Side-chain substitutions in a nanobody against a Digenea GSKIP domain-containing protein

The starting design is a 120-residue nanobody that sits against a largely helical surface of a GSKIP domain-containing protein from Digenea. All structures and binding effects are computed predictions, with no experimental measurement behind them.

Target sequence: MDAPIVSDGLSELNRSPEDDDNKLCSVEAEAAIKEVAFGVKHIVRASDSLPYTDSLAYLNVTTLEDKKMCIEISARGFCPVGEEYDKVTDNAQESEYYETIYALLSARSTLFRDQFSRRLCDRLEALKDPDPSG

Starting nanobody: EVQLVESGGGLVQAGGSLRLSCAASGFTISRYLTTWYRQAPGKEREWVAAIFSKEIIIYADSVKGRFTISRDNSKNTVYLQMNSLKPEDTAVYYCNVQRLGFGSLGPPYWGQGTQVTVSS

Folding the sequences together gives this model.
Amino acid sequence: MDAPIVSDGLSELNRSPEDDDNKLCSVEAEAAIKEVAFGVKHIVRASDSLPYTDSLAYLNVTTLEDKKMCIEISARGFCPVGEEYDKVTDNAQESEYYETIYALLSARSTLFRDQFSRRLCDRLEALKDPDPSG
Amino acid sequence: EVQLVESGGGLVQAGGSLRLSCAASGFTISRYLTTWYRQAPGKEREWVAAIFSKEIIIYADSVKGRFTISRDNSKNTVYLQMNSLKPEDTAVYYCNVQRLGFGSLGPPYWGQGTQVTVSS
């Protein structure tokens, strides 16, 4: 990429929440399932009794520590709303919202954080700038 | 306009400290993996520290315990606090951002760099 890298790369860097919010919550849920499978025992769509729509989706996770959780995905981000599959607790809205599933799982699962951090280290080592000239 | 601007470099004696800043404008830095790289003369560029969130912070072995990366979202800025500096830390330090998306890193965007020189 030559000069367009500045403008094309700037377009990716200059994404507003509205631009990213065009992604559907159910699509983000499906992507999350694939993305974090390496670092959990189990991750699946929650029960059909919970929403799985453009604006709201739920996932069930069992961490490598054998802890279960139910995760809500909405325009506000990712929120751990319960400690059992398919259960949203009465005080779920008091839980912290995370910008990504990686941040949520890294906060709630030490084993996930360690494995994800190792993957990042490996990728940073492999990402020597093939054209570092300035 | 979108910019990454590094600052805080300079000349310091061994054992001293410096704090580097990577200020972003035109985009929200907290949505990106931010990595400090460094490049000494005649050497390949190497990563030293990266932050994605307060839970996802990593350091190269050569700087663990001496460097601390942090982010202030209200100022849209990532910092690298460098303590116990050694002459081997002499390099141009670059801020790099990449979108973290679904098992891959997006295209890198680099700042212009800031010189750090550690005298013995």

Residues are numbered sequentially along each chain, without an antibody scheme. The binder's CDR2 loop rests on target T100, Y102, S106 and F116, while CDR1 and framework residues cover target L120, C121 and L124. CDR3 reaches target L10, L13, E35, Y102 and R123. Each variant is compared with the parent sequence, meaning the best design so far.

The first variant changes Y to Q at position 109 in CDR3, and its predicted interaction with the target is essentially unaffected. Y109 lies against target L10 and L13, whereas glutamine only grazes target P17. The binder shifts, and its F27 and Y32 pick up P17, which may offset the loss. The parent sequence stands.

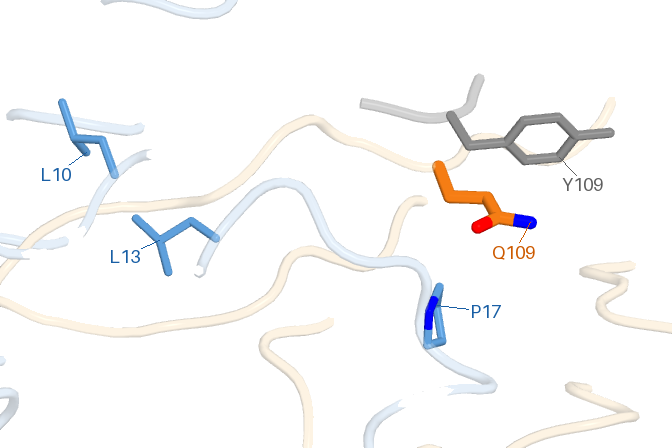
Y to Q at position 109, with the old side chain gray, the new one orange, and target L10, L13 and P17 blue. The close-ups each come from a single predicted structure, whose polar contacts are dashed; the description keeps to bonds found in a majority of the models.

Evaluated together, R to Y at position 31 in CDR1, with L to F at position 100 and Y to P at position 109 in CDR3, give a binder predicted to be about as tight as the parent sequence. The larger F100 keeps target Y102 and F116 and adds L120 and R123. However, P109 gives up target L13, and binder R99 loses its salt bridge to target D20. These effects may cancel, and none of the substitutions is kept.

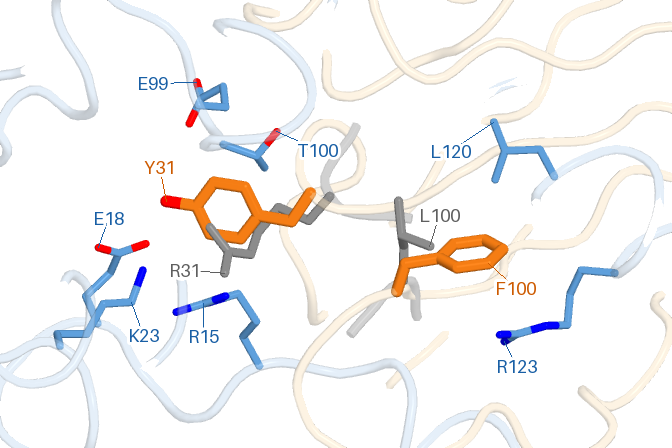
L to F at position 100 and R to Y at position 31, with target residues including E99, T100, L120 and R123.

With A to T at position 50 in CDR2, plus L to V at position 100 and F to N at position 102 in CDR3, the modelled interface is better than the parent's. T50 sits more fully against target L124, and V100 retains target Y102 and F116. N102 exchanges packing against target A31 and E35 for a backbone hydrogen bond to E35, whose charge may suit a polar neighbour. No substitution can be credited alone, and all three carry forward.

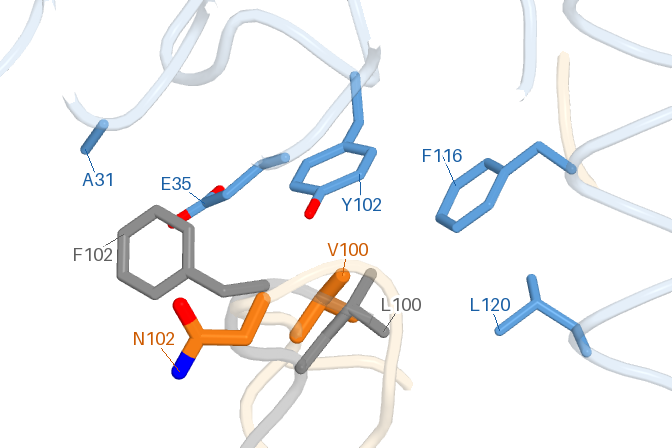
F to N at position 102 and L to V at position 100, with target A31, E35, Y102, F116 and L120.

Changing F to I at position 52 in CDR2 is expected to weaken binding. Phenylalanine contacts both target Y102 and F116, while isoleucine reaches only F116, suggesting that this aromatic pair is better covered by a ring. A salt bridge from binder E44 to target K128 also disappears. F52 stays.

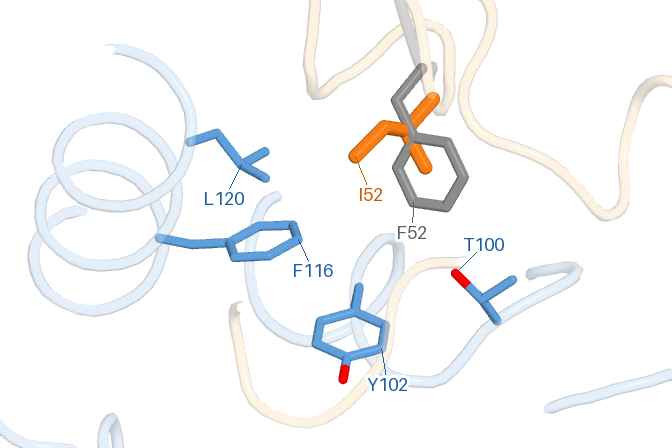
F to I at position 52, with target T100, Y102, F116 and L120.

When S to V at position 30 in CDR1, K to P at position 54 in CDR2 and G to L at position 103 in CDR3 are combined, the predicted interaction suffers. V30 meets target E99, and P54 makes no lasting contact. L103 gains packing against target F38, F116 and R119, but trades glycine's backbone hydrogen bonds to target Y102 and R119 for one to R123, and the binder moves. The lost bonds may outweigh the added packing. The variant is dropped.

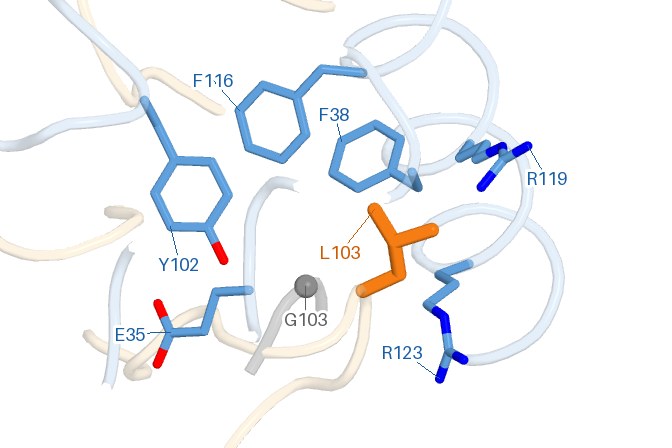
G to L at position 103, with target residues including F38, Y102, F116, R119 and R123.

The next variant combines S to V at position 30, T to A at position 50 and, in CDR3, G to S at position 101, and is predicted to bind more tightly. V30 lies against target E99, which serine only brushed. A50 draws back from target L124 as binder L33 takes up that contact, and framework W47 regains a hydrogen bond to target E125. S101, like glycine, only skims the target. The individual contributions are unresolved, and this becomes the parent sequence.

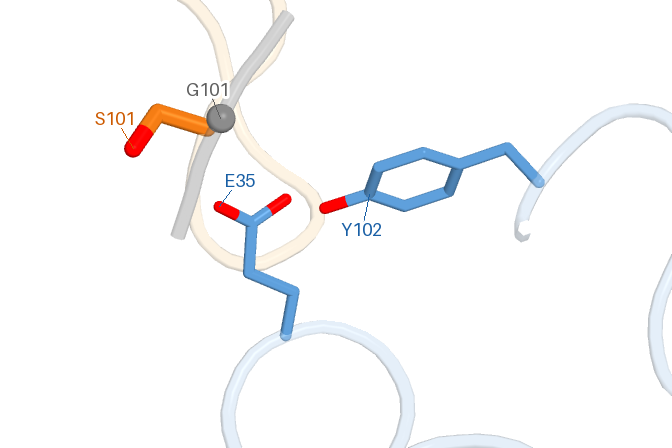
G to S at position 101, with target E35 and Y102.

For T to V at position 35 in CDR1, with N to R at position 102 and G to H at position 103, the computed interface is worse. V35 preserves the contact with target L124. In the current parent, binder N102 and G103 both form backbone hydrogen bonds to target Y102 and R119. R102 bonds to target E35 instead and H103 disengages, so the loop probably loses an anchor. The parent sequence is retained.

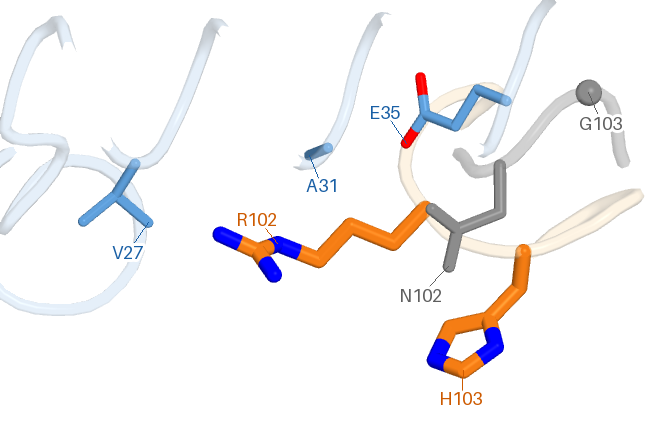
N to R at position 102 and G to H at position 103, with the old binder overlaid on the new pose, beside target V27, A31 and E35.

Together, R to K at position 31, S to F at position 53 in CDR2 and G to I at position 103 are expected to weaken binding greatly. K31 remains peripheral. F53 presses against target E99, T100 and A103, perhaps displacing binder V30 and F52, which lose E99 and T100 respectively. I103 adds hydrophobic packing but forfeits the backbone bonds to target Y102 and R119. None is kept.

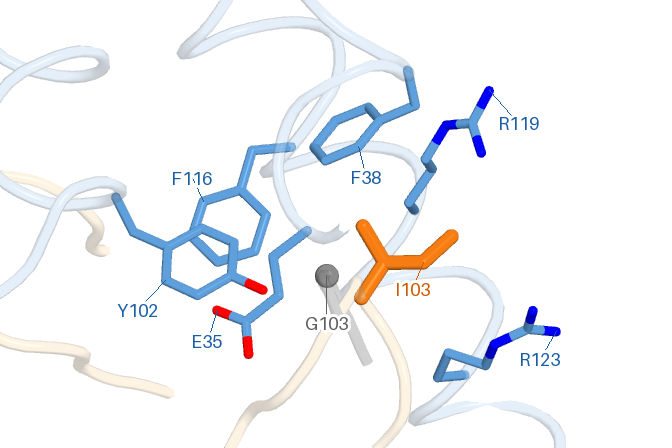
G to I at position 103, with target residues including F38, Y102, F116 and R119.

With I to F at position 29 in CDR1, the predicted interaction benefits. Neither residue contacts the target consistently, so the contacts do not explain the gain, though the ring might support the loop from within. F29 joins the parent sequence.

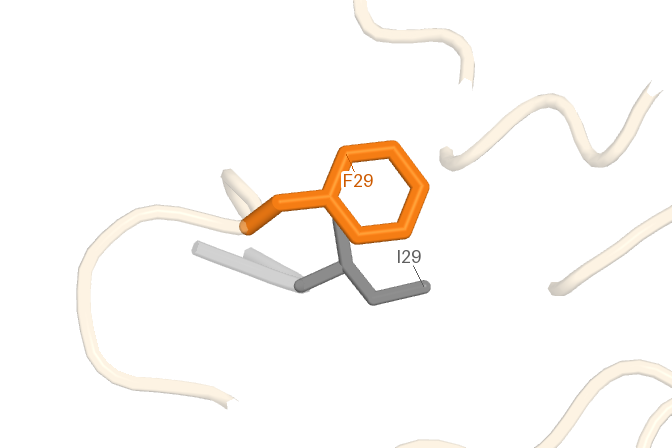
I to F at position 29, with no target residue near enough to draw.

A variant carrying G to K at position 26 in CDR1, F to Y at position 52 and S to R at position 101 is modelled as binding about as tightly as the parent. Y52 keeps the ring's contacts with target T100, Y102 and F116 and adds a hydrogen bond to T100. K26 and R101 make little or no contact. The binder repositions, and the parent sequence is unchanged.

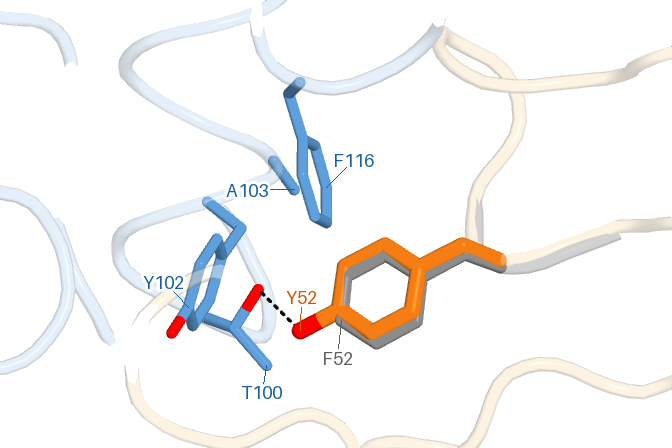
F to Y at position 52, with target T100, Y102, A103 and F116.

For G to T at position 106 in CDR3, the predicted interface is poorer. Neither residue has a stable target contact to account for this, but the loop may need a backbone shape that glycine adopts more easily. G106 stays.

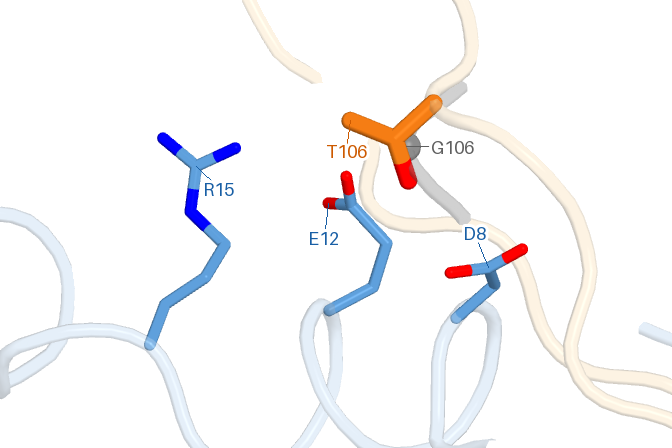
G to T at position 106, with target D8, E12 and R15.

Within CDR3, R to Y at position 99, S to F at position 101 and Y to L at position 109 are expected to leave binding much as it is. Y99 gains contact with target E12, F101 remains at the edge of target E35 and Y102, and L109 loses a faint contact with target L13. These positions appear tolerant, and the substitutions are not adopted.

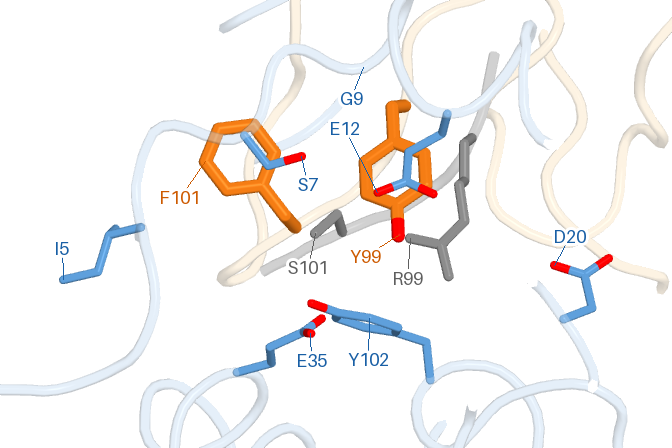
R to Y at position 99 and S to F at position 101, with target residues including E12, E35 and Y102.

After Q to G at position 98 in CDR3, the computed interaction is about the same. Glutamine only grazes target L124 and L127, so its removal probably costs little, and binder V2, F27 and V97 gain contact with target L13. The parent keeps Q98.

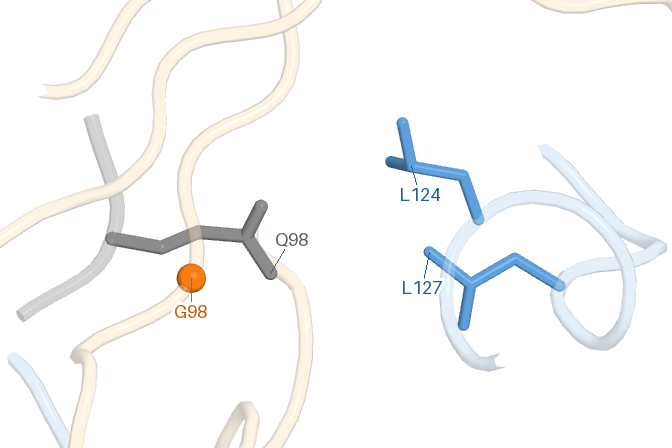
Q to G at position 98, with target L124 and L127.

Combining S to M at position 53, K to T at position 54 and R to Y at position 99 yields a binder predicted to be far looser. M53 meets target T100, while T54 and Y99 make no persistent contact. The binder shifts, and its V30, F52 and E55 lose target E99, T100 and A107 respectively. Since Y99 also appears in a neutral variant, the CDR2 substitutions are the likelier cause. The variant is discarded.

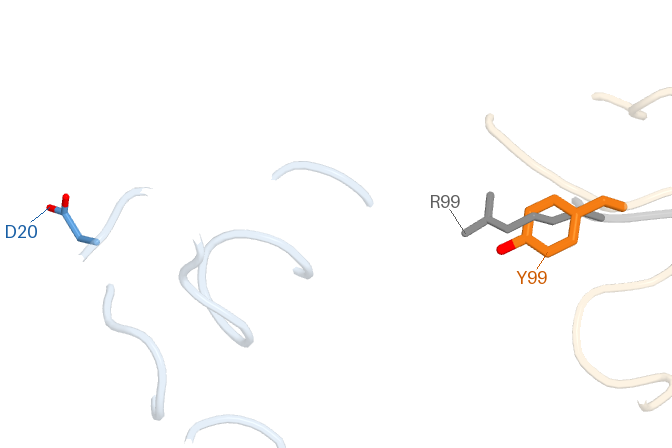
R to Y at position 99, with target D20.

With I to P at position 56 in CDR2, the modelled interface is far worse. Isoleucine spans target S106, R113 and F116, whereas proline retains only F116 and may distort the backbone. The binder moves, and a new hydrogen bond from its S53 to target E99 apparently does not compensate. I56 stays.

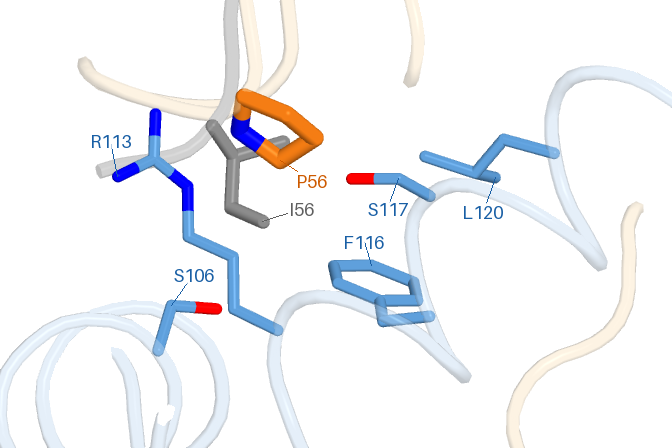
I to P at position 56, with target S106, R113, F116, S117 and L120.

The best design is the variant that introduces F29, and it is predicted to bind far better than the start. It also carries V30, V100, S101 and N102, with position 50 back at alanine.

Final nanobody: EVQLVESGGGLVQAGGSLRLSCAASGFTFVRYLTTWYRQAPGKEREWVAAIFSKEIIIYADSVKGRFTISRDNSKNTVYLQMNSLKPEDTAVYYCNVQRVSNGSLGPPYWGQGTQVTVSS

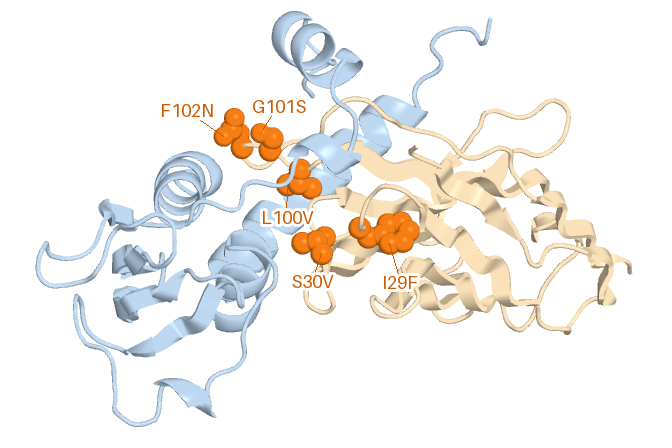
The final complex, with the target pale blue, the binder pale orange and side chains that differ from the start as orange spheres.

The predictions favor a binder that covers target Y102 and F116 with an aromatic ring at position 52 and a hydrophobic residue such as valine at 100, with isoleucine at 56 also meeting F116. Binder L33, T35, W47 and I58 cover the target helix bearing L120 and L124, while binder V30, R71 and N73 surround target E99. In CDR3, the favored pair is N102 and G103, whose backbones bond to target Y102 and R119. Binder F29 and G106 are preferred despite lacking steady contact, and positions 98, 99, 101 and 109 appear permissive.

The predictions argue against isoleucine at binder position 52, proline at 56 and threonine at 106. They also disfavor bulky residues at 53 and 103 and replacement of K54, although that evidence comes only from combined substitutions.